# Designing a nanobody against an AsnC/Lrp family protein

The target is the transcription regulator AsnC/Lrp ligand binding domain-containing protein, possibly just one domain of it.

Target sequence: MGVVAFVSISLENHTEKLCHAFEAAVAAMPEVLACHNTTGQHDYLLHIVARDFDAYSEFVRNRLRTLPGVKELLSTLSMHEVKSSTKLHL

Starting nanobody, numbered sequentially along the chain: DVQLVESGGGLVQPGGSLRLSCAASGFTINDYIMGWFRQAPGKEREFIGSIDPGSDDTFYAVSEKGRFTISRDNSKNTLYLQMNSLRPEDTAVYYCAAIVFRSGRLISYWGQGTLVTVSS

All structures and binding effects here are computed rather than measured, and may be mistaken.

## The CDR2 and CDR3 loops

Q: What does L106H, in the binder's CDR3, do to the starting design?

A: Predicted binding is weaker, so the starting design remains the reference, the best design so far. Leu106 rests against Glu23 and Ala27 on a target helix, while the histidine variant cannot be placed reliably. A polar ring may be a poor substitute for leucine beside alanine's methyl group.

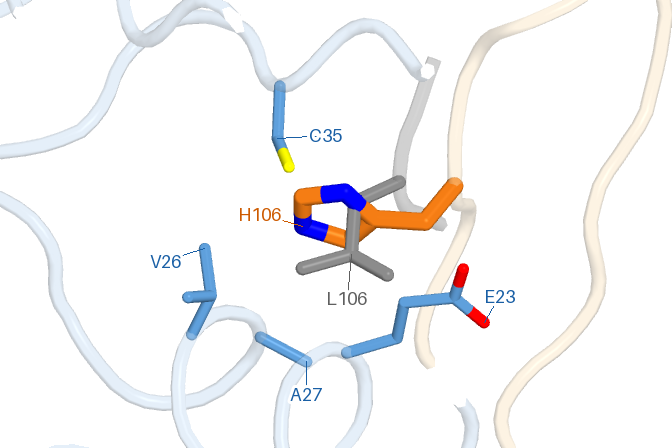
L106H beside target Glu23, Val26, Ala27 and Cys35, with the old side chain gray, the new one orange and target residues blue. The close-ups each come from a single predicted structure, whose polar contacts are dashed; the description keeps to bonds found in a majority of the models.

Q: How does the binder fare with F59M in CDR2 together with L106F?

A: The pair is expected to reduce affinity and is dropped. In the reference, Phe59 covers target Lys17, Leu18, Ala21 and Pro68, but the variant has no dependable bound arrangement. Flexible methionine may cover that patch less well, or phenylalanine may fit poorly at 106; this round cannot separate the two.

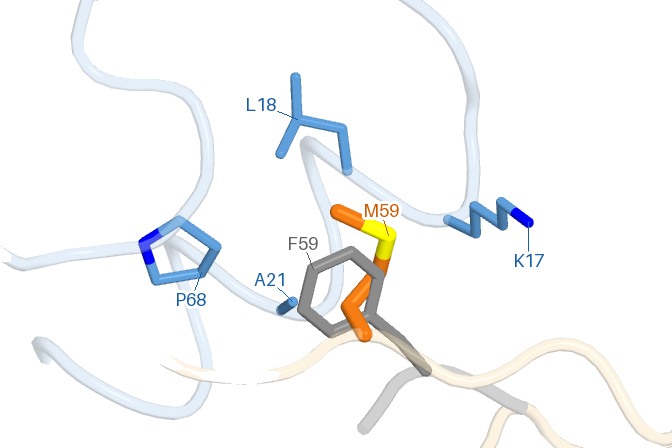
F59M with target Lys17, Leu18, Ala21 and Pro68.

Q: What follows from combining D52S in CDR2 with R105I in CDR3?

A: Predicted binding is improved, and both edits enter the reference. Ser52 keeps the hydrogen bond that Asp52 makes to target His20, without putting a negative charge near target Glu16. Neither arginine nor isoleucine at 105 holds a lasting contact here. Elsewhere, binder Leu106 reaches target Cys35, and binder Thr58 loses a backbone hydrogen bond to target Lys17. Relief of charge repulsion is plausible, though either edit could be responsible.

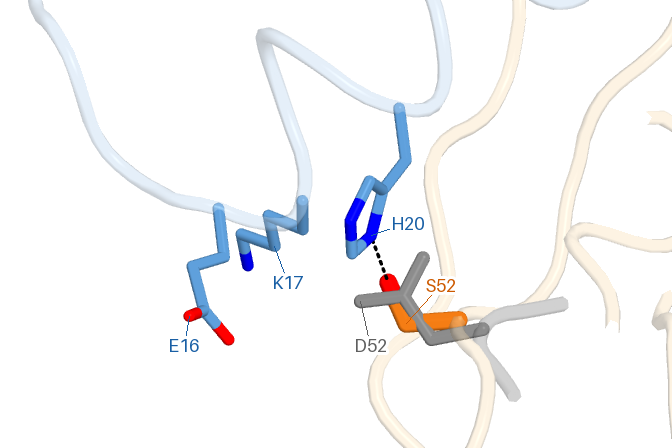
D52S with target Glu16, Lys17 and His20.

Q: What is the effect of V100Y in CDR3?

A: This edit is predicted to stabilize the complex and is carried forward. Neither Val100 nor Tyr100 consistently touches the target. However, binder Ile99 now meets target Glu23, and the backbone of binder Leu106 forms a hydrogen bond with the backbone of Cys35, on a target strand. Tyrosine may therefore act indirectly, by shaping the loop.

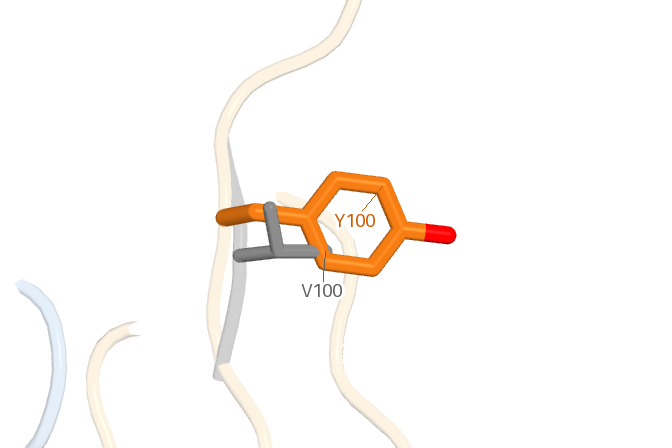
V100Y, with no target residue near enough to be drawn.

## CDR3 along the target's strand

Q: What happens when G104H adds a side chain to this loop?

A: The variant is predicted to bind more weakly, and Gly104 stays. Glycine makes a backbone hydrogen bond to target His36, whereas histidine only grazes target Cys35 and His36. Binder Ile99 also parts from target Glu23. Glycine's small size and backbone freedom probably let the loop approach the strand.

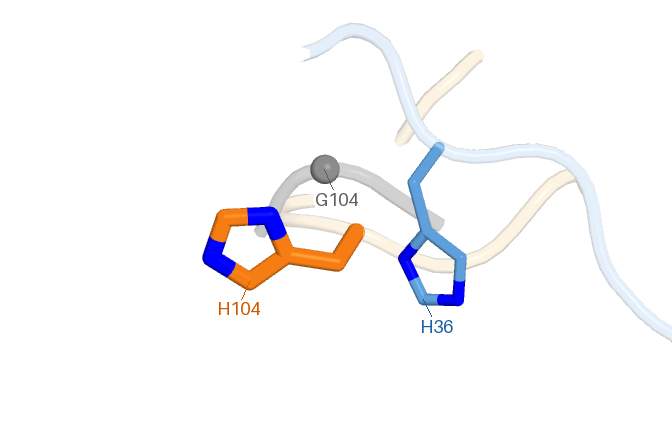
G104H with target His36.

Q: How does L106W compare with the reference?

A: Predicted binding is much weaker, so the edit is discarded. Leu106 nestles among target Glu23, Ala27 and Cys35 while bonding to the Cys35 backbone. With tryptophan, no trustworthy placement emerges. Its large ring system may be too bulky for this space between helix and strand.

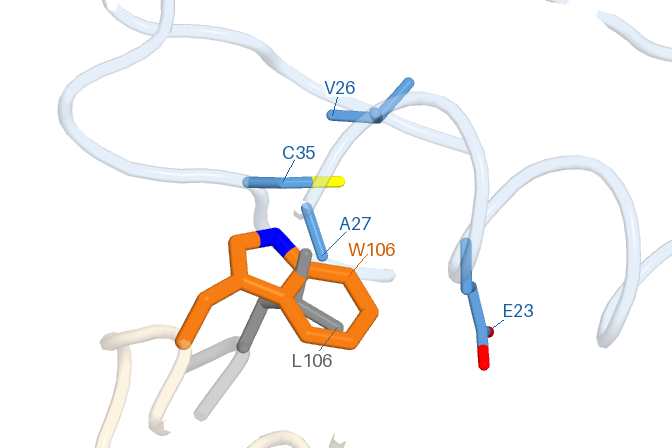
L106W with target Glu23, Val26, Ala27 and Cys35.

Q: What about the neighboring edits G104F and I105L, made together?

A: They are predicted to destabilize the complex, and neither is kept. Phe104 merely brushes target Cys35 and His36, giving up glycine's hydrogen bond. Ile105 lies against target His36 in the current reference, but Leu105 makes no lasting contact. Binder Ile99 and Phe101 lose touch with target Glu23 and Asn37, respectively, and binder Leu106 loses its backbone bond to Cys35. The loop seems to loosen from the strand, though either edit could cause that.

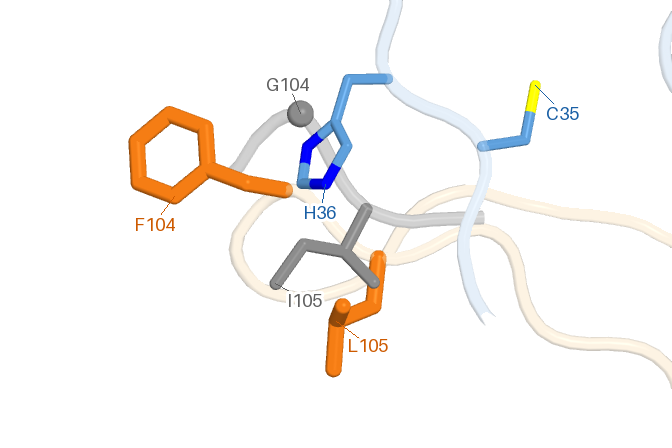
G104F and I105L with target Cys35 and His36.

## CDR1 and CDR2 near target Lys17 and His20

Q: What comes of reversing a charge in CDR2 with D57K?

A: It is expected to reduce affinity sharply, leaving the reference as it is. Asp57 lies against target Lys17 and forms a salt bridge with it. A lysine would replace that attraction with two positive charges side by side. This is a likely explanation, although the variant's position on the target is uncertain.

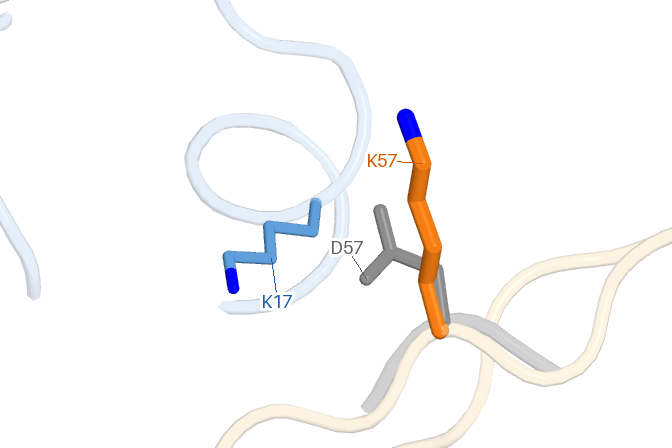
D57K near target Lys17, with the variant laid onto the earlier design's pose.

Q: Moving to CDR1, what does I33E do?

A: Predicted binding is greatly reduced, and Ile33 is retained. Isoleucine contacts target His20 and Glu23, while the glutamate variant finds no convincing fit. The edit removes a nonpolar surface and would bring a negative charge close to Glu23, both of which are probably costly.

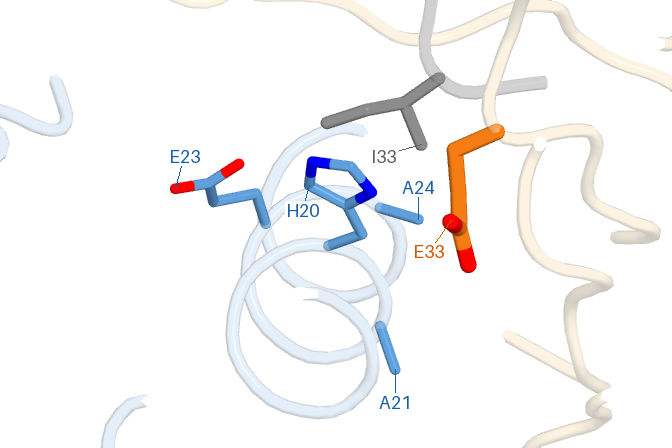
I33E with target His20, Ala21, Glu23 and Ala24.

Q: What if S52D restores the starting residue in CDR2?

A: The design is predicted to bind more weakly, so Ser52 stays. Both residues touch target His20 and hydrogen-bond to it. With aspartate, binder Thr58 regains its backbone bond to target Lys17, but binder Ile33, Phe47 and Asp57 lose packing against target Glu23, Ala21 and Lys17, respectively. This round isolates a predicted benefit of serine. Aspartate shows no close approach to target Glu16 this time, so the cause may be how the binder seats itself rather than simple repulsion.

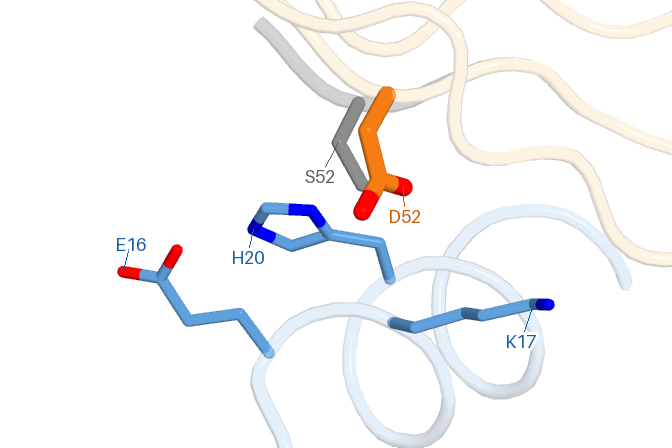
S52D with target Glu16, Lys17 and His20.

Q: How does CDR2 respond to T58P?

A: Predicted binding is stronger, and this variant becomes the reference. Threonine and proline both make only glancing contact with target Lys17. Next door, binder Phe59 recovers its packing against Lys17, while binder Ile99 loses contact with target Glu23. Proline restricts the backbone and may hold its neighbors in a useful orientation.

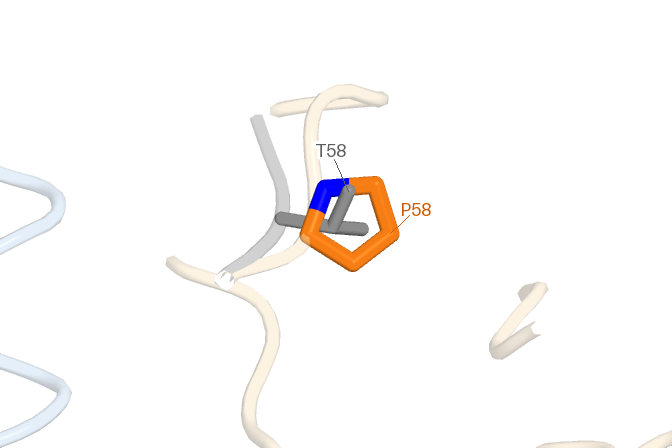
T58P, with no target residue near enough to be drawn.

Q: And what does P58Y do at the same position?

A: It is predicted to destabilize the complex, so proline remains. Tyr58 also hardly reaches target Lys17, and salt bridges disappear between binder Asp57 and target Lys17 and between binder Glu44 and target Arg63. Taken together, threonine, proline and tyrosine suggest that backbone shape matters more here than side-chain contact.

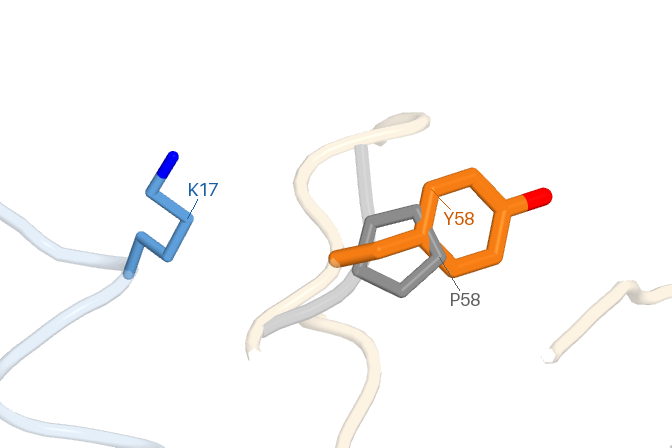
P58Y with target Lys17.

## Across the face of the target helix

Q: What results from pairing I33H in CDR1 with L106Y in CDR3?

A: This design is predicted to bind far more weakly and is set aside. In the reference, Ile33 leans on target His20, and Leu106 sits among target Glu23, Val26, Ala27 and Cys35, with its backbone bond intact. The variant cannot be positioned with confidence. Both edits trade a branched nonpolar side chain for a more polar ring, echoing earlier losses at these positions, but their separate shares are unknown.

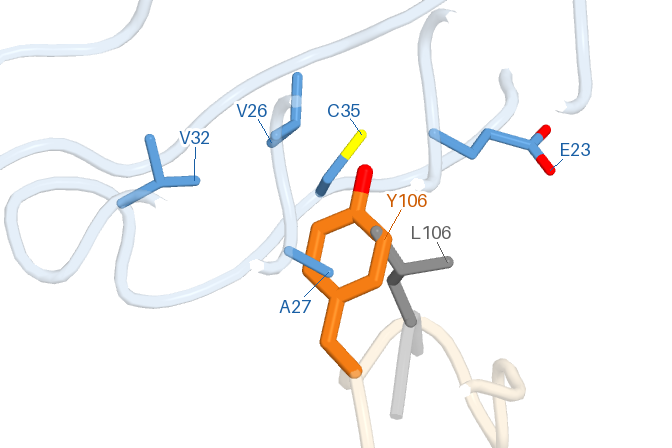
L106Y with target Glu23, Val26, Ala27, Val32 and Cys35.

Q: What do D57E in CDR2 and I99E in CDR3 do together?

A: They are expected to reduce affinity greatly, and the reference stands. Asp57 forms its salt bridge with target Lys17, and Ile99 covers target Ala24 and Ala27; the variant yields no reliable complex. Glu57 keeps the charge but lengthens its reach, while Glu99 would set a charge against nonpolar alanines. Either change, or both, could explain the loss.

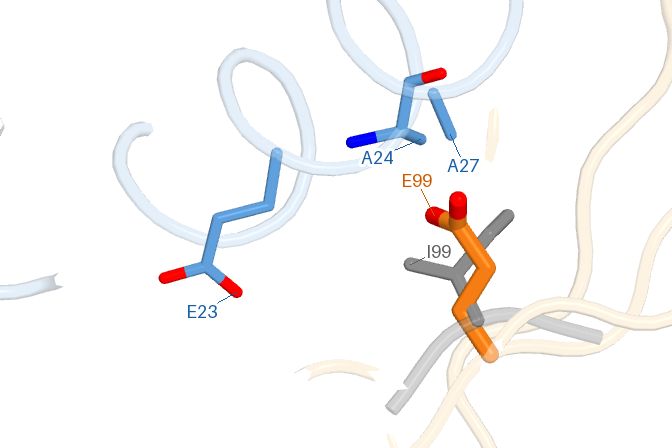
I99E near target Glu23, Ala24 and Ala27, with the variant laid onto the earlier design's pose.

## Positions 107 and 102 in CDR3

Q: What happens when I107V shortens a side chain by one carbon?

A: Predicted binding is essentially unchanged, and the reference keeps Ile107. Neither residue engages the target persistently, so the interface appears indifferent to this small trim.

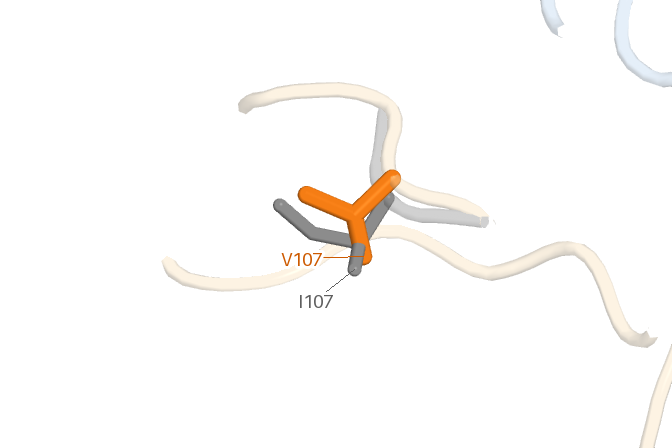
I107V, with no target residue near enough to be drawn.

Q: What is the effect of removing a positive charge with R102S?

A: Predicted binding stays about the same, and the edit is not adopted. Arg102 has no regular partner on the target, nor does Ser102, which suggests that this charge contributes little.

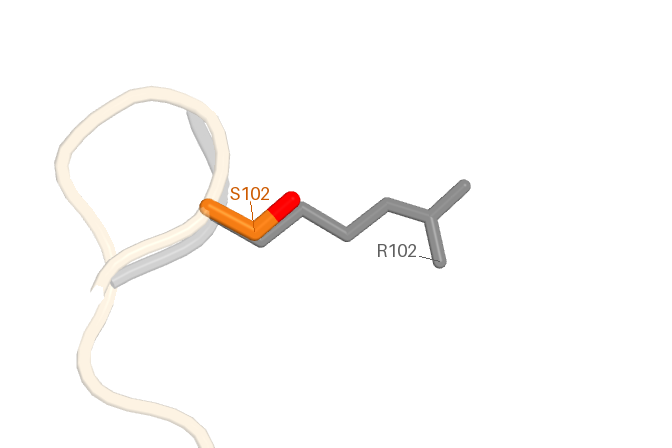
R102S, with no target residue near enough to be drawn.

## The whole interface

The best design overall carries D52S, T58P, V100Y and R105I. It is predicted to bind much more tightly than the starting nanobody, and its interface is modelled with moderate confidence.

Final sequence: DVQLVESGGGLVQPGGSLRLSCAASGFTINDYIMGWFRQAPGKEREFIGSISPGSDDPFYAVSEKGRFTISRDNSKNTLYLQMNSLRPEDTAVYYCAAIYFRSGILISYWGQGTLVTVSS

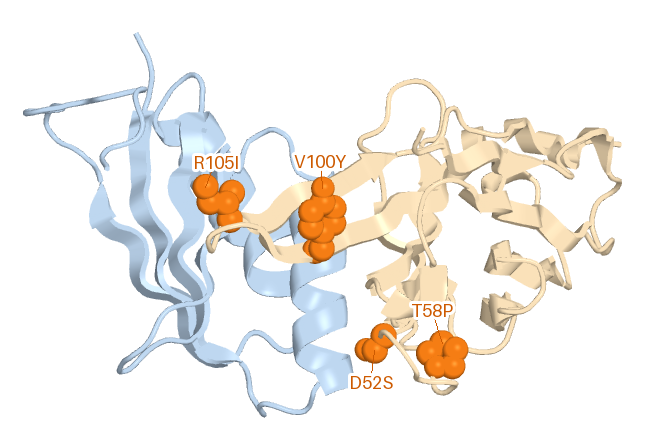
The final complex, with the target pale blue, the binder pale orange and the side chains that differ from the start as orange spheres.

The predictions favor a binder that covers the target's alanine-rich helix with nonpolar side chains. Binder Phe37, Phe47, Phe59, Ile99 and Trp110 provide much of that cover, while Ile33 meets target His20 and Phe101 spans target Glu23 and Asn37. Of these, only Ile33 is edited alone, so the others' roles rest mainly on modelled contacts. At binder position 106, leucine is preferred to every ring tried, although phenylalanine and tyrosine appear only alongside other edits.

Around this core, the predictions favor serine at binder position 52 to hydrogen-bond with target His20, aspartate at 57 to pair with target Lys17, and glycine at 104 beside the target strand. Binder Glu44 adds a modelled salt bridge to target Arg63, while binder Pro58 and Tyr100 seem to help through loop shape. The predictions argue against a positive charge facing target Lys17, acidic residues in the binder's nonpolar contact surface, and bulky rings at binder positions 104 and 106.